Student: What does the starting design look like against its target?

Tutor: It is a 68-residue minibinder against a galectin, a sugar-binding protein, from the frog Ranoidea. All structures and binding changes here are computed, not measured.

Target: MAADGVVLNHLNLQSGHCVEVKAIIPEGCKGFAINLGKDHKNYLLHFNARFDLHGDTHKIVCNSKEDNAWGVEQRESFFPFQEGSETSICFKYDKDKINVQLSSGENFSFPARFPSDVISFLSLEGIQLKCLTLE

Starting binder: MSLLSSEGDSIVAEIKLPDGRTIRVPPRLKDEEAKARVELPDGEYLFIVRLERRKNRLTIFVSEKLLQ

A model of the two together, with the target as the first chain:
């Protein structure tokens, strides 16, 4: 039982600002996503944790979406998520990239593939939000 | 710089409830507007969304309480 979808519009997340997502990964979760961008058709970052989804098992798959067209996938070698557990993921916008910090210690960056002055849109899919912090 | 656009009152949080409904939470939360009741097979729940604003931080909390 949980809320598993959140959409925020009209954010003014500028270079140097961070988003921290604290959430519970539901039991039986096949995958979840965190999206940052301009709107639902334009993601600077689609962060997709796949437990068993699209033929992937335990894989972080990140991408961009521009005018509803997906870009080239970026895949990570670690998967520090567990069904039924709480997780915390921090995103820091740095003009030309988004830095991702996982609470387990892993980190990586994803390049900003199209120009954006600010991140104005955030959405969550398939994960149970507990606390979302912007700072 | 503000964490919200110049019209912070226009931020809309949409939260998908377990029964498939979506509640909309305006940027200036009132207790009544930040709450939704959901009937599930094991009882009635109250979902509460709370916004906390500070000088350089915005926090959104989501919680639920079994009413029965």
């Amino acid at each position: 039982m949980a809320a598993d979808g959140v959409v925020l519009n009209h954010l003014n997340l500028q270079s140097g600002h961070c988003v921290e997502v604290k959430a519970i990964i539901p039991e039986g979760c096949k995958g979840f996503a965190i999206n940052l961008g301009k709107d639902h058709k334009n993601y600077l970052l689609h962060f997709n944790a796949r437990f068993d989804l699209h033929g992937d098992t335990h894989k972080i798959v990140c991408n961009s979406k521009e005018d509803n067209a997906w870009g080239v996938e970026q895949r990570e070698s670690f998967f520090p998520f567990q069904e039924g557990s709480e997780t915390s993921i921090c995103f820091k916008y740095d003009k030309d990239k988004i830095n991702v910090q996982l609470s387990s210690g892993e980190n990586f960056s994803f390049p900003a593939r199209f120009p954006s002055d600010v991140i104005s849109f955030l959405s969550l899919e398939g994960i149970q939000l507990k606390c979302l912090t912007l700072e | 710089m503000s964490l919200l656009s110049s019209e912070g009152d226009s931020i809309v949080a949409e939260i998908k409830l377990p029964d498939g409904r979506t509640i909309r939470v305006p940027p200036r939360l009132k207790d009544e507007e930040a709450k939704a009741r959901v009937e599930l097979p094991d009882g009635e729940y109250l979902f509460i969304v709370r916004l906390e604003r500070r000088k350089n931080r915005l926090t959104i909390f989501v919680s639920e309480k079994l009413l029965q």

Binder strand 1 pairs through its backbone with target D4, G5 and V7, and strand 5 with target K130, L132 and L134. The binder's N-terminal loop lies along target H10 to Q14.

Student: Where does Y45E/T59A stand relative to the start?

Tutor: Far behind in the prediction, with no reliable placement. Binder Y45 originally grazes target M1, and T59 grazes target C131 to T133. Such light contacts hardly explain the collapse.

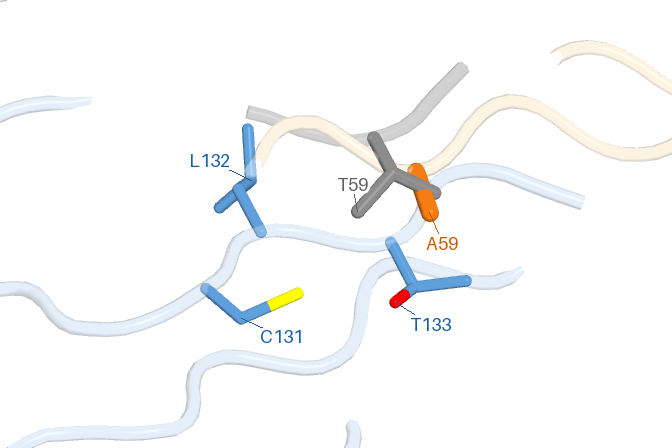
T59A beside target C131, L132 and T133, with the old side chain gray, the new one orange and the target blue. Here and below, any dashes link polar atoms that lie close in one sampled model; some don't hold up in repeat predictions, and the text doesn't count them.

Student: Is binding lower or higher after A13M/F47M/T59V?

Tutor: Lower, as modelled. Binder M13 reaches target L11, position 47 loses its faint touch on target M1 to A3, and V59 stays peripheral. The binder shifts, losing backbone bonds to target G5 and V7 while gaining one to N9.

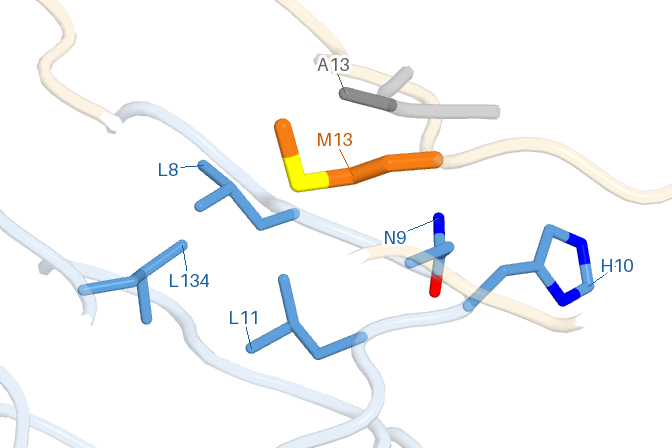
A13M near target L8 to L11, with the old binder laid onto the new pose.

Student: Would binding suffer with E39P/R53L/F61Y?

Tutor: No, it is expected to hold steady. Binder positions 39 and 53 make no lasting contact, and Y61 rests on target C131 as phenylalanine does, its added hydroxyl apparently tolerated here.

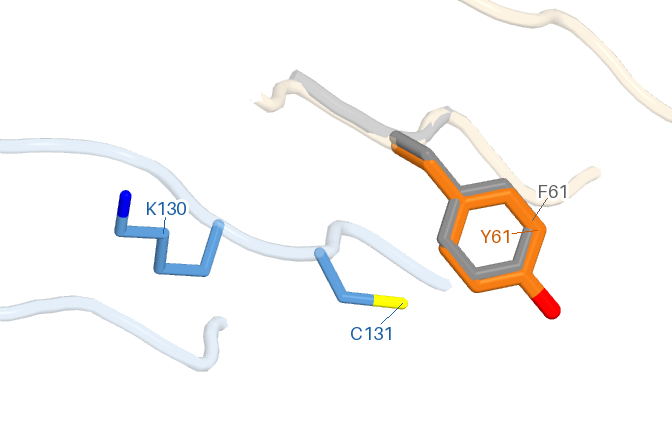
F61Y beside target K130 and C131.

Student: Is L4Q/A13W/F61Y an improvement?

Tutor: No, a large predicted step backward, with no dependable pose. Glutamine replaces a binder leucine lying against target L11, and tryptophan adds bulk near target V7 and L8. Lost hydrophobic contact or crowding could be responsible.

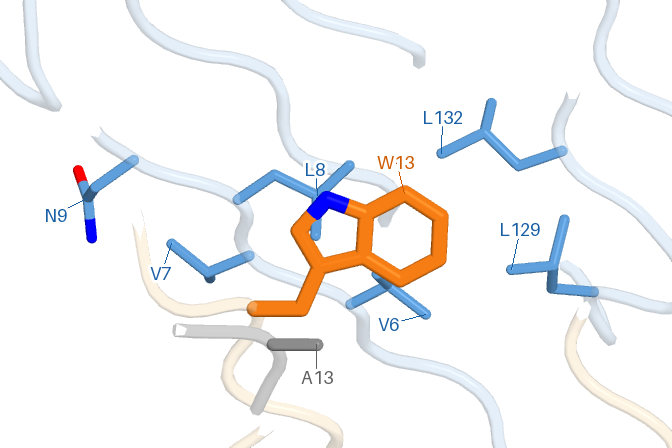
A13W near target V6 to N9, laid onto the earlier design's pose.

Student: Where does I11S/N56I land?

Tutor: Below the start, by prediction. Binder S11 loses isoleucine's light touch on target N9 and H10, while position 56 still only brushes target L134 and E135. The binder moves, and its S2 and L3 lose their bonds to target N12.

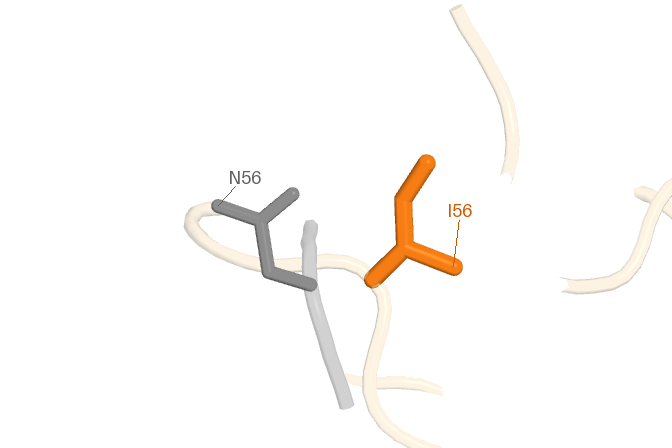
N56I, with no target residue close enough to draw.

Student: How does K16S/P18V/F47H compare?

Tutor: It is computed to fall far behind, without a trustworthy pose. In the start, binder K16 pairs with target D4 and G5, P18 sits against target M1 and A2, and F47 lies nearby. Changing all three may unsettle this end of the pairing.

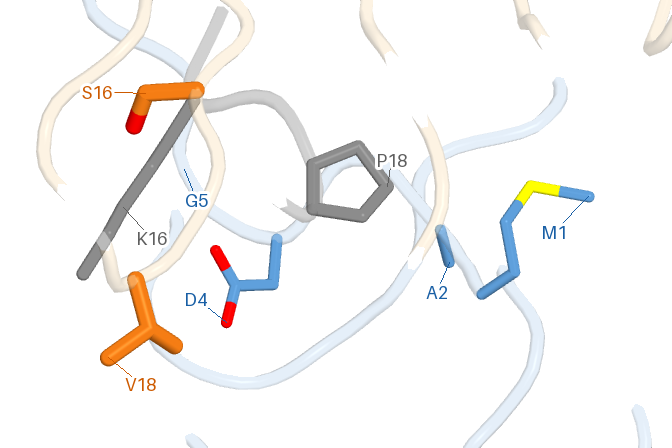
K16S and P18V near target M1, A2, D4 and G5, laid onto the earlier design's pose.

Student: Does S5P/V62L lower or raise binding?

Tutor: It raises predicted binding, making this the best design so far. Binder P5, which has no backbone NH, gives up serine's bonds to target H10. L62 keeps the backbone bond to target K130. The pose shifts: binder L3 gains target L13, and E14 pairs with target N9 instead of V7. Neither mutation can be credited alone.

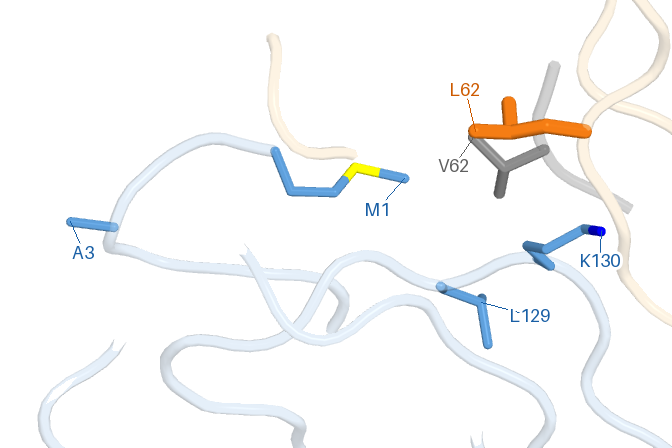
V62L near target M1, A3, L129 and K130.

Student: Carrying those two forward, would R28N/F61Y hurt?

Tutor: Yes, modelled binding suffers badly. Binder position 28 has no stable target contact either way, and Y61 stays on target C131, so the contacts leave this unexplained.

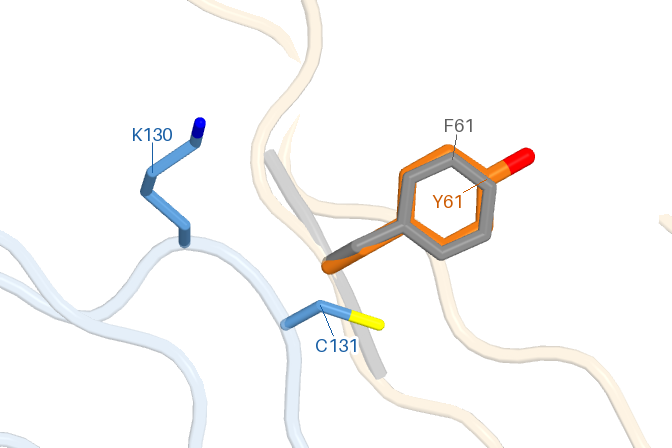
F61Y next to target K130 and C131.

Student: Does L4I/E32P improve on the best design so far?

Tutor: No, it is a predicted step backward. Neither binder loop position holds onto the target before or after. Proline may strain its loop, but that is a guess.

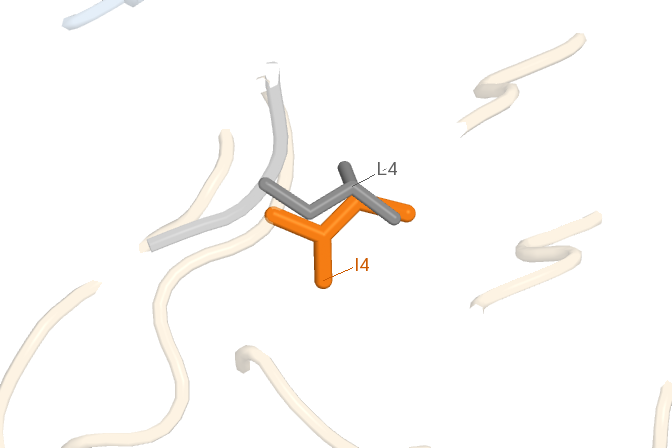
L4I, with no target residue within drawing range.

Student: Where does L3P/L4I/F61Y land?

Tutor: Far below, with no convincing pose predicted. Binder L3 normally nestles against target L13, H17 and L134. Proline shortens that hydrophobic reach and restricts the backbone, making it a plausible culprit among the three.

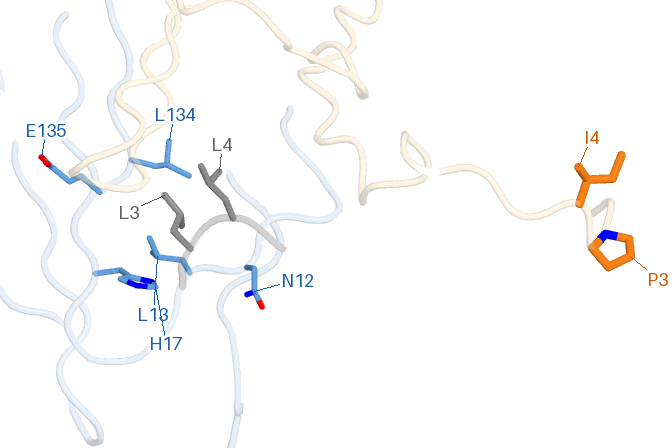
L3P and L4I near target L13, H17 and L134, laid onto the earlier design's pose.

Student: Where does E14Q/L40Y stand?

Tutor: Far behind, the predictions say. Binder position 14 switches its backbone partner from target N9 to V7, and Y40 loses a faint contact with target M1. In the shifted pose, binder L3 leaves target L13 and I15 leaves target L8, a loss of hydrophobic packing that may matter.

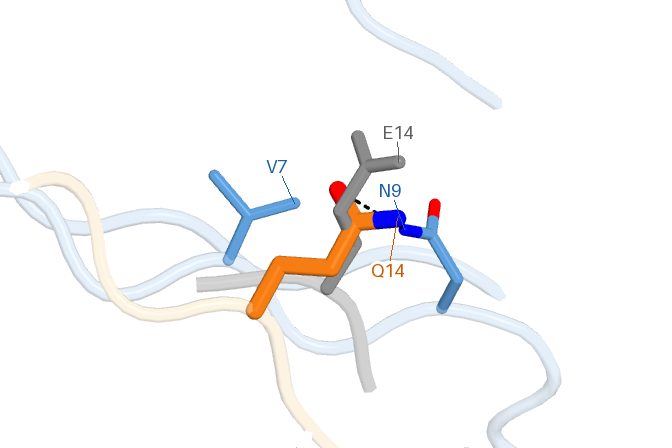
E14Q near target V7 and N9, with the old binder laid onto the new pose.

Student: Is binding lower or higher with L4I/I48T/F61Y?

Tutor: Much lower, as computed. Binder positions 4 and 48 stay off the target, and Y61 remains on target C131. Yet the binder shifts, and its N-terminal loop loses contacts with target N12, L13 and H17. The polar T48 might disturb the fold.

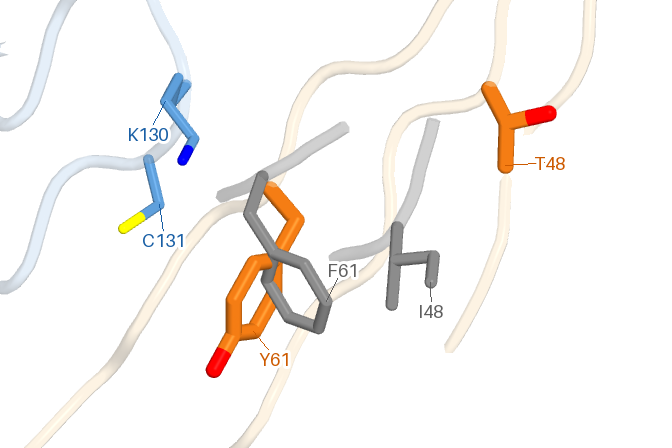
F61Y and I48T, with target K130 and C131.

Student: Would binding suffer from L4I/P27A/E44V?

Tutor: No, predicted binding improves greatly, and this mutant becomes the best design so far. None of these binder positions has steady target contact, so the effect looks indirect; valine, for instance, suits strands. Strand 1 realigns: binder S10 bonds to target H10, I11 lies against target L11, and V12 replaces E14 in pairing with target N9. L4I also appears in losing mutants, so it earns no separate credit.

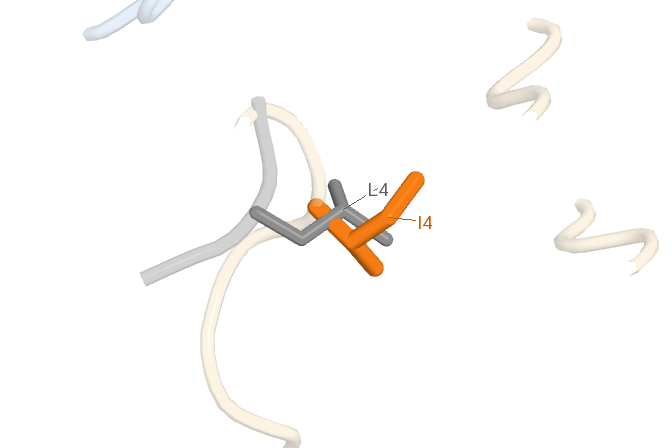
L4I, with no target residue near enough to show.

Student: With those three kept, is E14Q/I15Y an improvement?

Tutor: No, the two are predicted to be roughly equal. Binder Q14 keeps its backbone bond to target V7 but drops glutamate's hydrogen bond to target N9. The larger Y15 retains target A3 and adds V6, perhaps offsetting that.

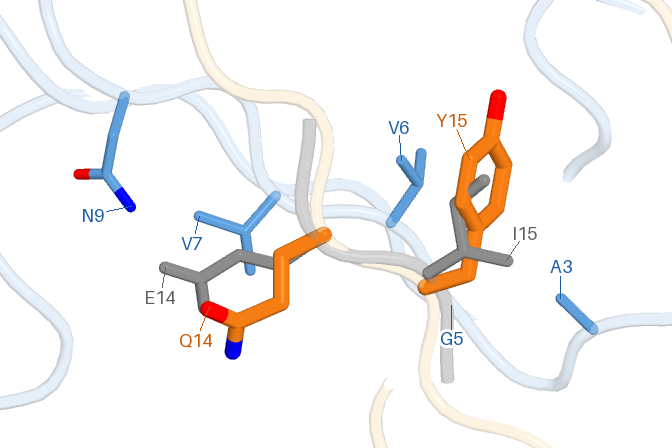
E14Q and I15Y near target A3, V6, V7 and N9.

Student: Where does L58Q/E64D land?

Tutor: Far below in the modelling. Binder Q58 still pairs with target L134, but puts a polar group in leucine's place. D64, a carbon shorter than glutamate, still touches target M1 but loses the packing and hydrogen bond to target A2. Either could explain the drop.

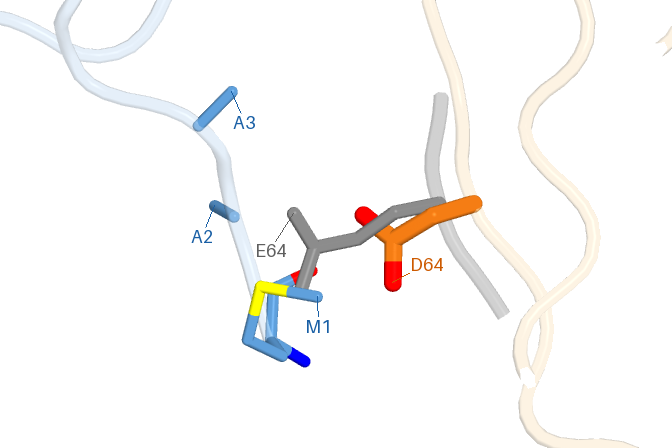
E64D beside target M1, A2 and A3.

Student: Where does S2E/I15R/R57K stand?

Tutor: Behind the best design so far, by prediction. Binder E2 keeps the backbone bond to target N12, and R15 trades packing on target A3 for a hydrogen bond to target A2. K57, though still positive, loses arginine's salt bridge to target E135 and its packing on T133, a plausible cost.

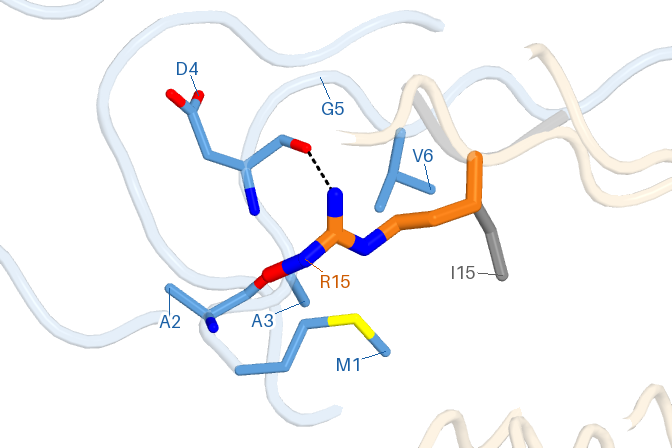
I15R near target M1 to V6.

Student: Which design is best overall?

Tutor: The one carrying L4I/S5P/P27A/E44V/V62L, predicted to bind far better than the start, with a confidently modelled interface.

Final binder: MSLIPSEGDSIVAEIKLPDGRTIRVPARLKDEEAKARVELPDGVYLFIVRLERRKNRLTIFLSEKLLQ

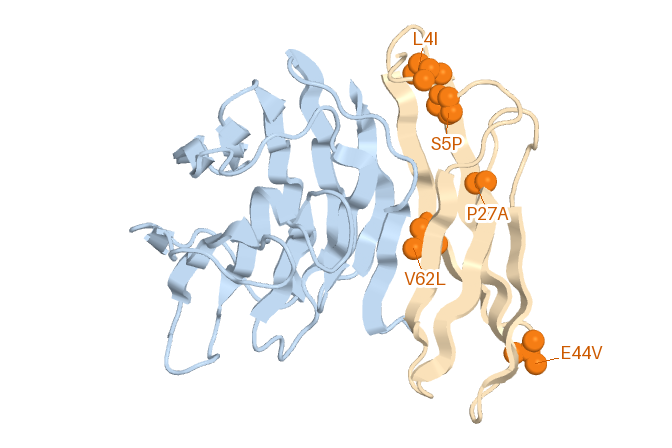
The final complex, target pale blue and binder pale orange, with changed side chains as orange spheres.

Student: So what does this target want from a binder?

Tutor: The predictions favor two strands pairing with its exposed backbone edges: binder V12, E14 and K16 along target D4 to N9, and binder L58, I60 and L62 along target K130 to L134. They favor hydrophobic side chains at binder 3, against target L13, H17 and L134; at 11, against target L11; and at 60 and 62, against target V6, L8, L129 and L132. An aromatic ring at 61 covers target C131, with tyrosine showing no advantage. Arginine at 57 suits target E135, and glutamate at 64 reaches target A2.

Since every mutant combines mutations, the warnings are tentative: avoid proline at binder 3, bulk at 13, polar replacements at 11 and 58, shorter side chains at 57 and 64, and altering 16 and 18 together. Positions away from the interface deserve attention too, as the largest predicted gain comes from them.